# Nanobody substitutions against a bacterial response regulatory domain

The target is a bacterial response regulatory domain-containing protein.

Target sequence: MAKRVLVVDDDEGIREVIQLSLESKTDWTVWTAASGKEGISIAQSKPLDLILIDVVMPEEDGIAVYKKLQDRESTRTIPVLLLTGNTDVSDQKEFMALGVDGIITKPFKYEVLAQTIAQTVGW

Starting nanobody binder, numbered sequentially rather than by an antibody scheme: EVQLVESGGGLVQPGGSLTLSCAASGFTSSDYDMAWYRQAPGKKRELVAYIDTDSDALYMKSVKGRFTISRDNAKNSVYLQMNSLRAEDTAVYYCAALNYAIRKRYWGQGTLVTVSS

Structure prediction before any mutation:
């Protein structure tokens, strides 16, 4: 099923590999953003089925980006997954309590990333 | 000092084959995810093929089935077998080593592949 996904991560190499992983395994359309500001702009202009946000980014972390998406009527309903290296159970429970649709922990296997996303969000 | 040196580029006719090699030194390549990128004149560099530390591979759609990335950890080397080459495959090809945990990427100098009749 064709899906429209936005990836927000400040690391160009990680963005490129995530995009390759998703596009090579699926018929999904993938946009990428290097910052929260760019990510919010794309989310406001593109019809998205999911936003994947790296938690740790300079300037504006992924939690702050998520909160801004929730504050806007046009983006509030788009499902969000967080990418994080944080394996602390209480921190992850705190992320879920913010209302995100799920968490994907680093490191993850790129060759199964699309499957992991689909399972997490119920596709 | 980390170094990546590509070789094997050249001029080839459409439908031909080439094997690119990337010799790594100054680090153990088996500890890194490895990749081939390419850049055609006036275009953005694009990720062509990726191989993780378990030798699981990913390919851009336009090369899937034609290109194969592989690694030989004993030789500290990574390869790109390119078959059924097309004019659009013309580019400088770069080997890269990626350390996901520290967000660091190392680059080679590039090797030119020209596909022309």
């Amino acid at each position: 099923m064709a899906k429209r996904v936005l990836v927000v991560d400040d690391d160009e190499g990680i963005r490129e590999v995530i995009q390759l992983s998703l596009e090579s395994k699926t018929d999904w359309t993938v946009w990428t953003a290097a910052s929260g500001k760019e990510g919010i702009s794309i989310a406001q202009s593109k019809p998205l089925d999911l936003i994947l946000i790296d938690v740790v980014m300079p300037e504006e972390d992924g939690i702050a980006v998520y909160k801004k998406l929730q504050d806007r009527e046009s983006t509030r309903t788009i499902p969000v997954l967080l990418l994080t290296g944080n394996t602390d159970v209480s921190d992850q429970k705190e992320f879920m309590a913010l209302g995100v649709d799920g968490i994907i922990t680093k490191p993850f296997k790129y060759e199964v990333l699309a499957q992991t996303i689909a399972q997490t969000v119920g596709w | 000092e980390v170094q990546l040196v590509e070789s094997g580029g050249g001029l080839v006719q459409p439908g031909g084959s080439l094997t690119l090699s990337c010799a790594a030194s100054g680090f153990t390549s088996s500890d890194y995810d490895m990749a081939w990128y390419r850049q055609a004149p006036g275009k953005k560099r694009e990720l062509v093929a990726y191989i993780d530390t378990d030798s699981d591979a990913l390919y851009m759609k336009s090369v899937k089935g034609r290109f194969t990335i592989s690694r030989d950890n004993a030789k500290n080397s990574v390869y790109l077998q390119m078959n059924s080459l097309r004019a659009e495959d013309t580019a400088v090809y770069y080997c890269a080593a990626l350390n996901y945990a520290i967000r660091k990427r190392y680059w080679g100098q590039g090797t030119l592949v020209t596909v022309s009749s």

All structures and changes in binding here are computed predictions, and none has been confirmed by measurement.

## Variant 1: Arg105 to Ser

Arg105, in the binder's CDR3 loop, forms salt bridges with Glu12 and Glu16 on a target helix and rests against Gly13 there. Is binding diminished in the Arg105 to Ser variant?

Prediction: Yes, it is diminished, and the starting design remains the incumbent, the best design so far.

Ser105 hydrogen bonds to target Asp11, but both salt bridges go, as does the hydrogen bond from binder Tyr37 to target Glu16. Serine is probably too small to replace what arginine offers this acidic patch.

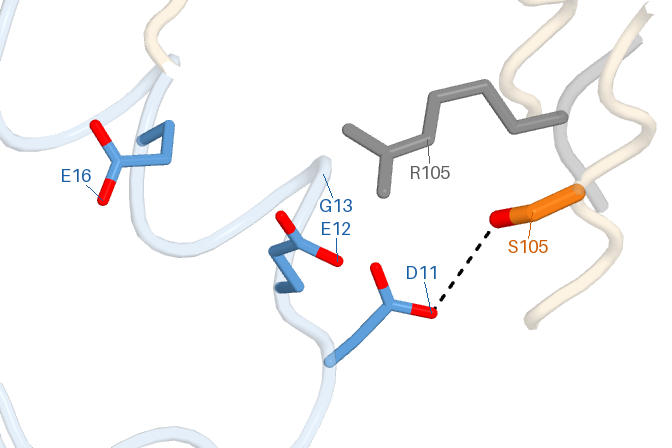
Arg105 to Ser, with the old side chain gray, the new one orange, and target Asp11, Glu12, Gly13 and Glu16 blue. Throughout, dashed lines are the polar contacts of just the one model drawn; the text counts only contacts that most of the models share.

## Variant 2: Asp56 to His

Asp56, in the binder's CDR2, pairs with target Lys109 while lying against the like-charged Glu111 of the same target loop. Which direction does affinity move with Asp56 to His?

Prediction: Nowhere; it stays about level, and the incumbent stands.

His56 keeps the contact with target Glu111 and hydrogen bonds to it. That bond and the relief of repulsion may offset the lost salt bridge.

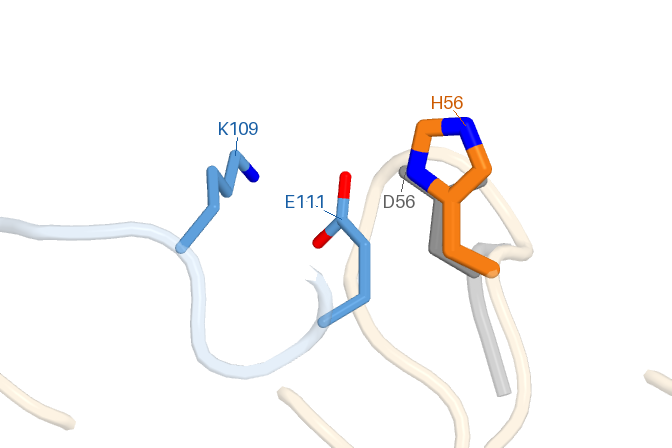
Asp56 to His, beside target Lys109 and Glu111.

## Variant 3: Asp56 to Tyr

The incumbent still has Asp56, attracted by target Lys109 and repelled by target Glu111. Does Asp56 to Tyr strengthen binding?

Prediction: No, binding gets far weaker, and the substitution is dropped.

Tyr56 lies against target Lys25, Tyr110 and Glu111. Contacts shift elsewhere too: binder Tyr37 and Asp52 lose their bonds to target Glu16 and Lys109, while binder Tyr100 and Arg105 gain partners. The large ring may push the binder into a less favorable seating.

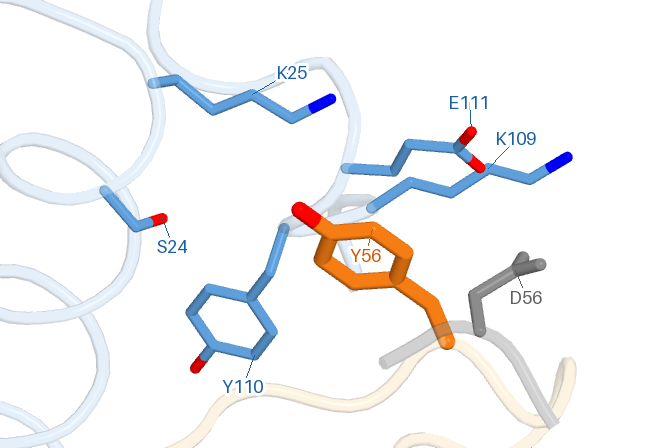
Asp56 to Tyr, with target Ser24, Lys25, Lys109, Tyr110 and Glu111.

## Variant 4: Asp54 to Glu

The binder's Asp54, also in CDR2, makes its own salt bridge with target Lys109. In what direction, if any, would Asp54 to Glu move binding?

Prediction: In no clear direction, so the incumbent stays.

Glu54 makes the same bridge. The flexible lysine can presumably accommodate an acid that is one carbon longer.

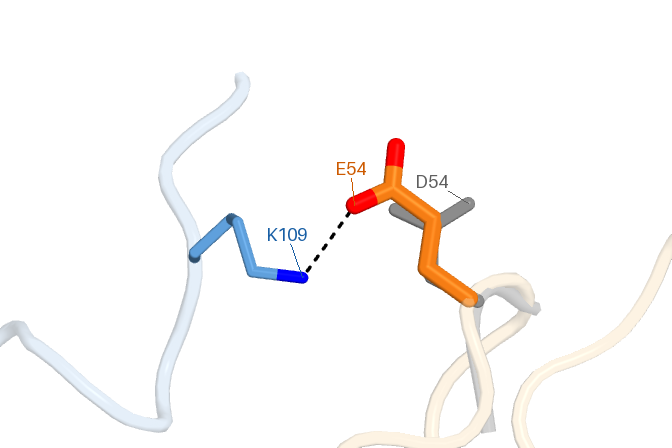
Binder Asp54 to Glu, next to target Lys109.

## Variant 5: Arg103 to Asn

Arg103, in CDR3, forms salt bridges with the target's Asp9, Asp10 and Asp54, touches its Asp11 and sits near its like-charged Lys106. Is binding diminished in the Arg103 to Asn variant?

Prediction: Yes, greatly, and the incumbent keeps its arginine.

The complex cannot be modelled reliably, so the new contacts are unknown. A short, neutral amide probably lacks both the reach and the charge to engage this cluster of acids.

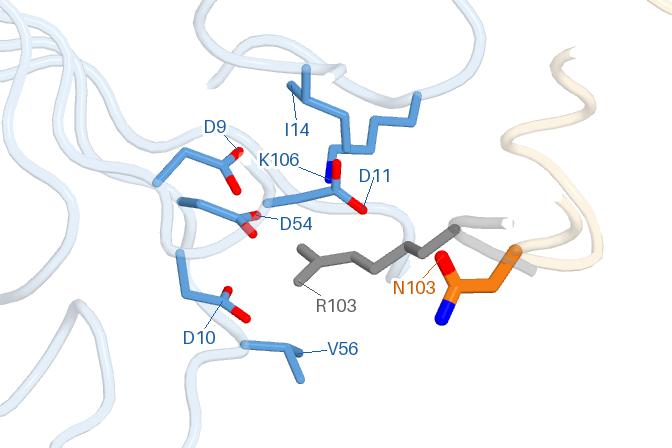
Arg103 to Asn, with target Asp9, Asp10, Asp11, Asp54 and Lys106.

## Variant 6: Arg103 to Leu

Binder Arg103 again starts out paired with the target's aspartate cluster. Which direction does affinity move with Arg103 to Leu?

Prediction: Steeply downward, leaving the incumbent in place.

No dependable bound arrangement emerges here either. Leucine offers carboxylates neither charge nor hydrogen bonds, which suggests that nonpolar bulk cannot stand in for this arginine.

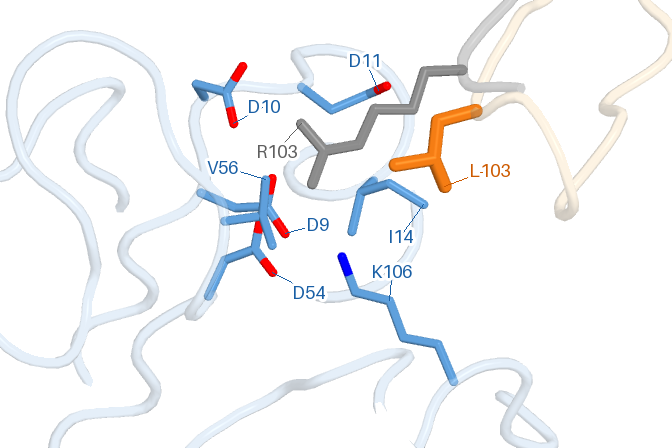
Arg103 to Leu, with target Asp9, Asp10, Asp11, Asp54 and Lys106.

## Variant 7: Arg105 to Ala

Binder Arg105 spans target Glu12 and Glu16 and touches the Gly13 between them. Does Arg105 to Ala strengthen binding?

Prediction: No, binding gets much weaker, and Arg105 stays.

The binder's placement becomes uncertain. Alanine cannot supply even the hydrogen bond that serine makes, which may be why it costs more.

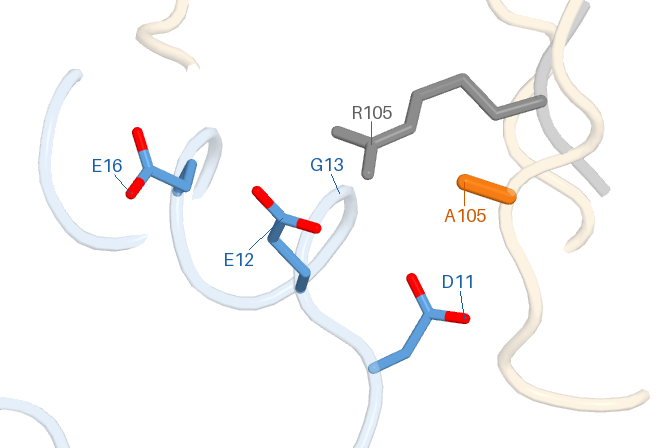
Arg105 to Ala, near target Asp11, Glu12, Gly13 and Glu16.

## Variant 8: Leu98 to Ser

Leu98, in CDR3, only grazes Val17 on a target helix. In what direction, if any, would Leu98 to Ser move binding?

Prediction: Upward, and this variant becomes the incumbent.

Ser98 has no lasting contact with the target. Binder Arg103 loses touch with target Asp9 and Asp11, and binder Arg105 loses its bridge to target Glu12, so the contacts do not explain the gain. A smaller, polar residue might suit the loop's own conformation better.

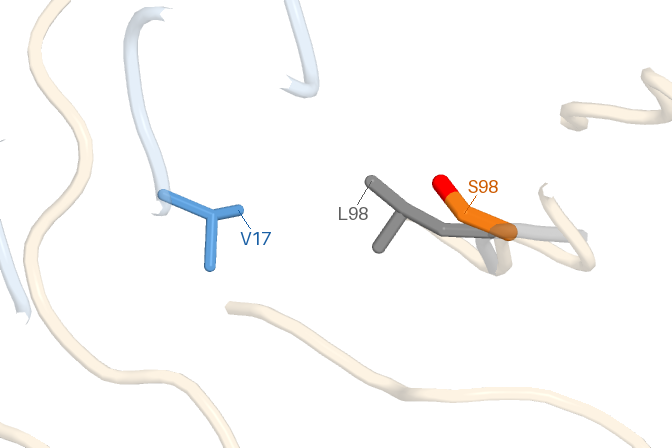
Leu98 to Ser, shown with target Val17.

## Variant 9: Leu58 to Phe

Leu58, in CDR2, nestles between the target's helical Leu20 and Ser21 and its loop residues Tyr110 and Glu111. Is binding diminished in the Leu58 to Phe variant?

Prediction: Yes, severely, and the Ser98 incumbent stands.

There is no trustworthy model of the new contacts. Phenylalanine is also hydrophobic, so shape is the likely problem: its rigid ring may not fit the space that leucine fills.

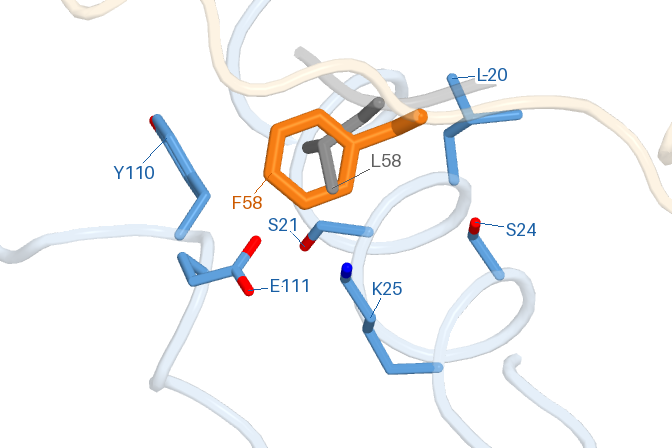
Leu58 to Phe, among target Leu20, Ser21, Tyr110 and Glu111.

## Variant 10: Tyr59 to Leu

Tyr59, next along CDR2, just brushes target Leu20 and Ser24. Which direction does affinity move with Tyr59 to Leu?

Prediction: Essentially nowhere, and the incumbent keeps Tyr59.

Leu59 touches the same residues just as lightly, and binder Lys64 gains a hydrogen bond to the backbone of target Ser24. Another sizeable hydrophobic side chain seems able to do the tyrosine's job.

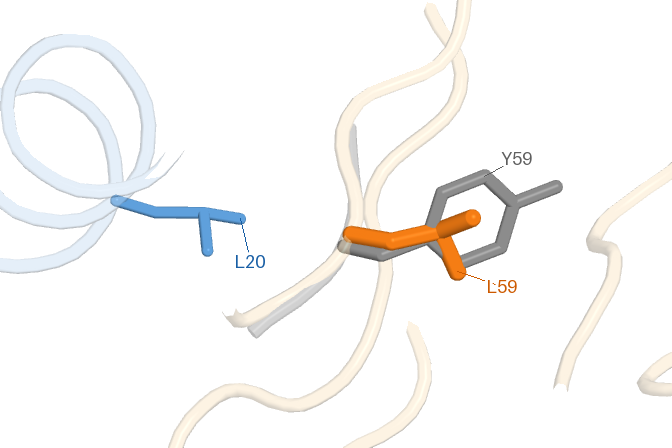
Tyr59 to Leu, beside target Leu20.

## Variant 11: Leu58 to Gln

Binder Leu58 still occupies the space bounded by target Leu20, Ser21, Tyr110 and Glu111. Does Leu58 to Gln strengthen binding?

Prediction: No, it weakens binding greatly, and leucine is retained.

The variant cannot be placed on the target with confidence. Burying a polar amide against leucine and tyrosine is probably costly. Taken with the phenylalanine result, this suggests the site selects for both shape and nonpolar character.

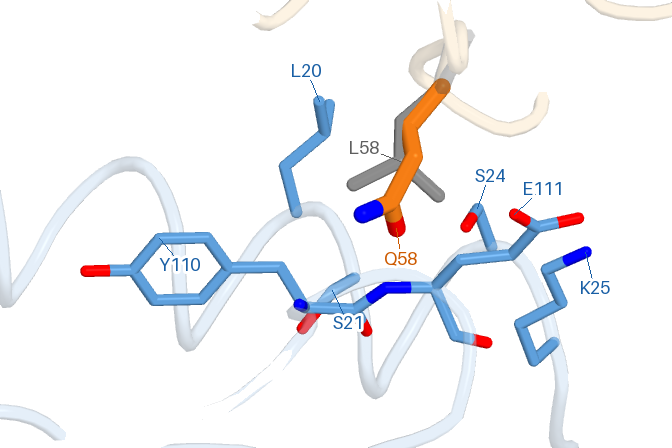
Leu58 to Gln, among target Leu20, Ser21, Tyr110 and Glu111.

## Variant 12: Arg105 to Tyr

In the Ser98 incumbent, Arg105 forms a salt bridge with target Glu16. In what direction, if any, would Arg105 to Tyr move binding?

Prediction: In neither; it stays about the same, and the incumbent is unchanged.

Tyr105 gives up the bridge and hydrogen bonds to target Asp11. Positive charge thus appears dispensable here if the side chain is long and polar, although the smaller serine and alanine are judged on a different background.

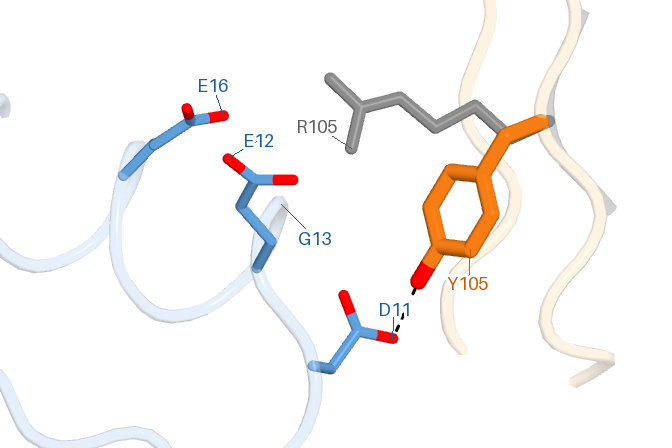
Arg105 to Tyr, near target Asp11, Glu12, Gly13 and Glu16.

## Variant 13: Asp52 to Gln

Asp52, in CDR2, pairs with target Lys109, as do binder Asp54 and Asp56. Is binding diminished in the Asp52 to Gln variant?

Prediction: No; it is enhanced, and Gln52 joins Ser98 in the incumbent.

Gln52 hydrogen bonds to the backbone of target Phe108 and Tyr110 and leans on that tyrosine. Binder Asp56 gains a backbone hydrogen bond with target Glu111, and binder Tyr100 now meets target Asp11, while all these bridges to Lys109 disappear. Gripping the loop's backbone may be worth more than crowding acids around one mobile lysine.

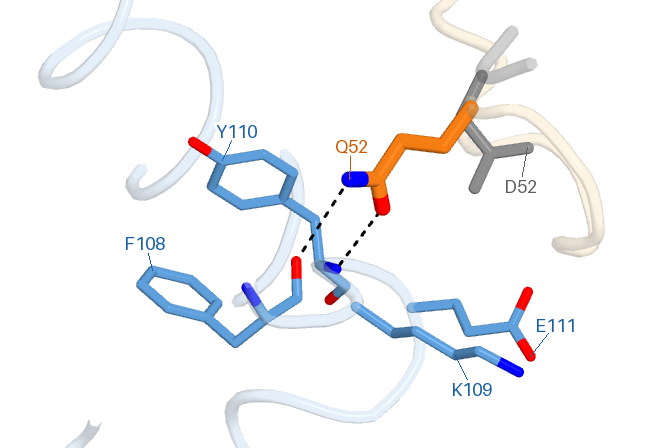
Asp52 to Gln, alongside target Phe108, Lys109, Tyr110 and Glu111.

## Variant 14: Tyr59 to Asn

Binder Tyr59 makes only glancing contact with target Leu20 and Ser24. Which direction does affinity move with Tyr59 to Asn?

Prediction: Sharply downward, so the incumbent holds.

Asn59 keeps those faint contacts, but bonds vanish elsewhere: from binder Asp56, Tyr100 and Arg103 to target Glu111, Gly13 and Asp10, respectively. Since leucine is tolerated, hydrophobic bulk here may support the binder's own structure and so position other residues.

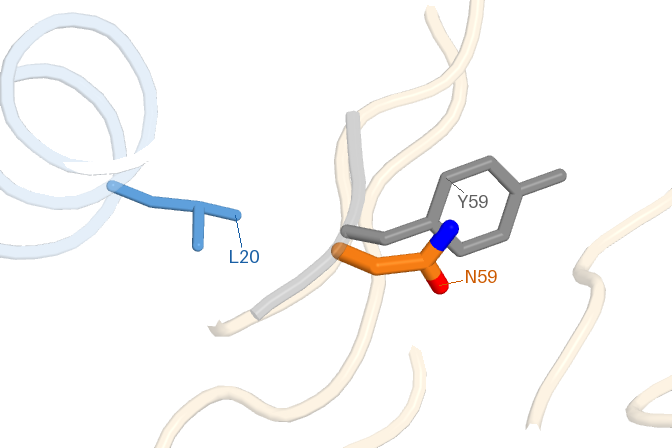
Tyr59 to Asn, beside target Leu20.

## Variant 15: Arg103 to Asn, with Gln52 and Ser98 present

In the current incumbent, Arg103 forms a salt bridge with target Asp10. Does Arg103 to Asn strengthen binding in this setting?

Prediction: No, binding gets weaker, and arginine stays.

Asn103 makes no persistent contact with the target. The penalty is smaller than in the starting design, perhaps because the arginine now carries less of the interface.

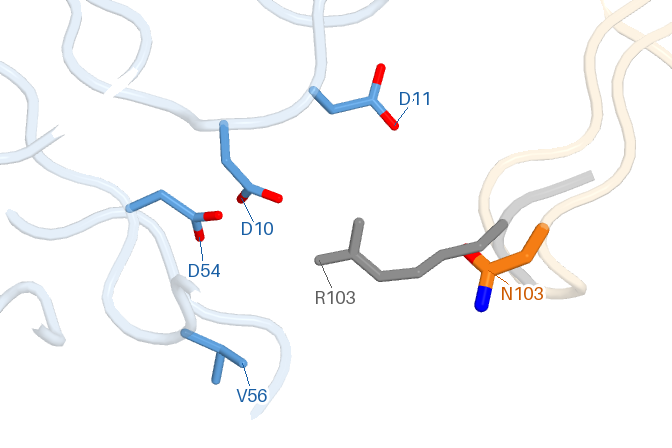
Arg103 to Asn, with target Asp10, Asp11, Asp54 and Val56.

## Variant 16: Asp56 to Glu

Binder Asp56 now rests against target Glu111 and shares a backbone hydrogen bond with it, despite their like charges. In what direction, if any, would Asp56 to Glu move binding?

Prediction: It stays roughly where it is, and the substitution is not carried forward.

Glu56 keeps those contacts and adds a salt bridge to target Lys25. The repulsion persists, and the new bridge may only repay the cost of ordering a longer side chain.

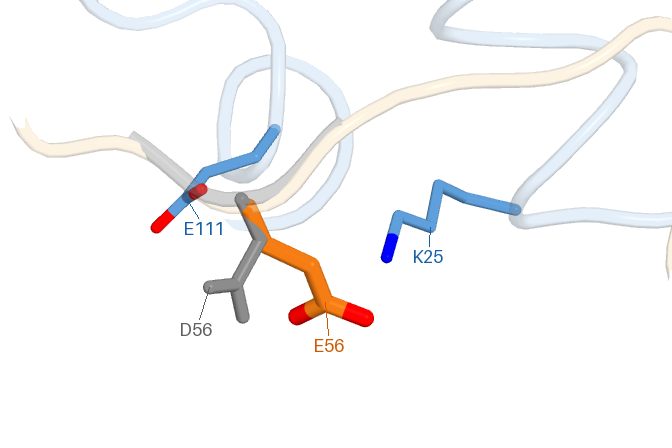
Asp56 to Glu, with target Lys25 and Glu111.

## Variant 17: Asp33 to Ile

Asp33, in the binder's CDR1, scarcely reaches target Tyr110. Is binding diminished in the Asp33 to Ile variant?

Prediction: Yes, by a large margin, and the incumbent remains.

The modelled complex is too uncertain to interpret, and so slight an original contact does not explain the loss. A branched hydrophobic residue might disturb the neighboring binding loops.

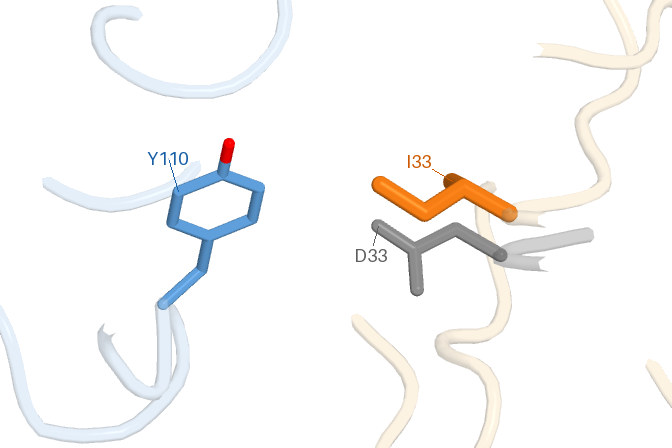
Asp33 to Ile, near target Tyr110.

## Variant 18: Tyr100 to Phe

Tyr100, in CDR3, lies across target Asp11, Gly13 and Ile14 and hydrogen bonds to the Gly13 backbone. Which direction does affinity move with Tyr100 to Phe?

Prediction: Upward, making this variant the incumbent.

Phe100 loses the hydrogen bond but keeps the packing and extends it to target Val17 and Tyr110. Binder Arg105 regains its bridge to target Glu12, and binder Tyr37 settles against target Glu16. Without its hydroxyl, the ring probably fits this largely nonpolar patch more closely.

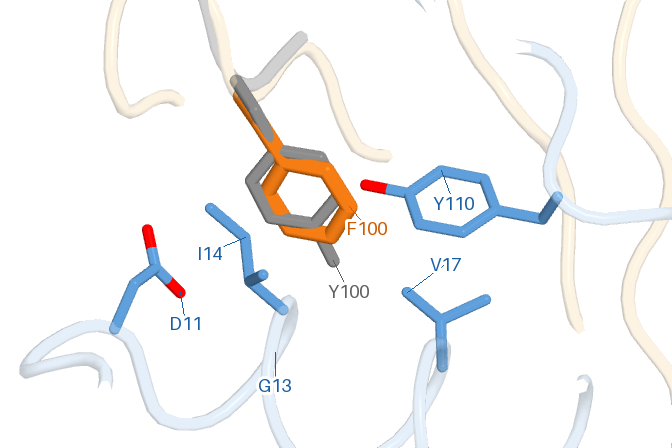
Tyr100 to Phe, with target Asp11, Gly13, Ile14, Val17 and Tyr110.

## Which design ranks highest?

The best design combines Asp52 to Gln, Leu98 to Ser and Tyr100 to Phe. It is predicted to bind far better than the starting design, and its interface is modelled with confidence.

Its sequence: EVQLVESGGGLVQPGGSLTLSCAASGFTSSDYDMAWYRQAPGKKRELVAYIQTDSDALYMKSVKGRFTISRDNAKNSVYLQMNSLRAEDTAVYYCAASNFAIRKRYWGQGTLVTVSS

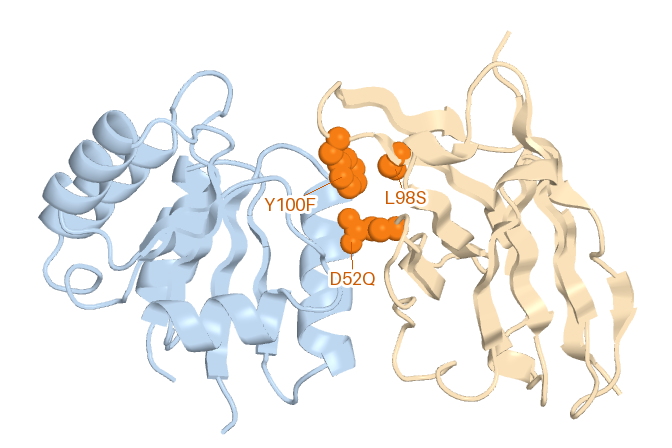
The whole final complex, with the target pale blue, the binder pale orange, and binder Gln52, Ser98 and Phe100 as orange spheres.

## What does this target want from a binder?

The predictions favor close nonpolar packing over target Ile14, Val17, Leu20 and Tyr110, supplied by binder Leu47, Tyr50, Leu58 and Phe100. Leucine suits position 58, and phenylalanine outranks tyrosine at 100.

Around that core, they favor Gln52 against the backbone of the target's Tyr110 loop, Arg103 facing target Asp10, and a long polar residue, arginine or tyrosine, at binder position 105. Framework Tyr37 and Lys61 add hydrogen bonds, though neither is varied. At the margins, the predictions prefer serine to leucine at 98 and hydrophobic bulk at 59. They tolerate glutamate at binder position 54, and histidine or glutamate at 56.

They argue against replacing Arg103 with a neutral residue, shrinking position 105, or placing phenylalanine or glutamine at 58, tyrosine at 56, asparagine at 59 or isoleucine at 33.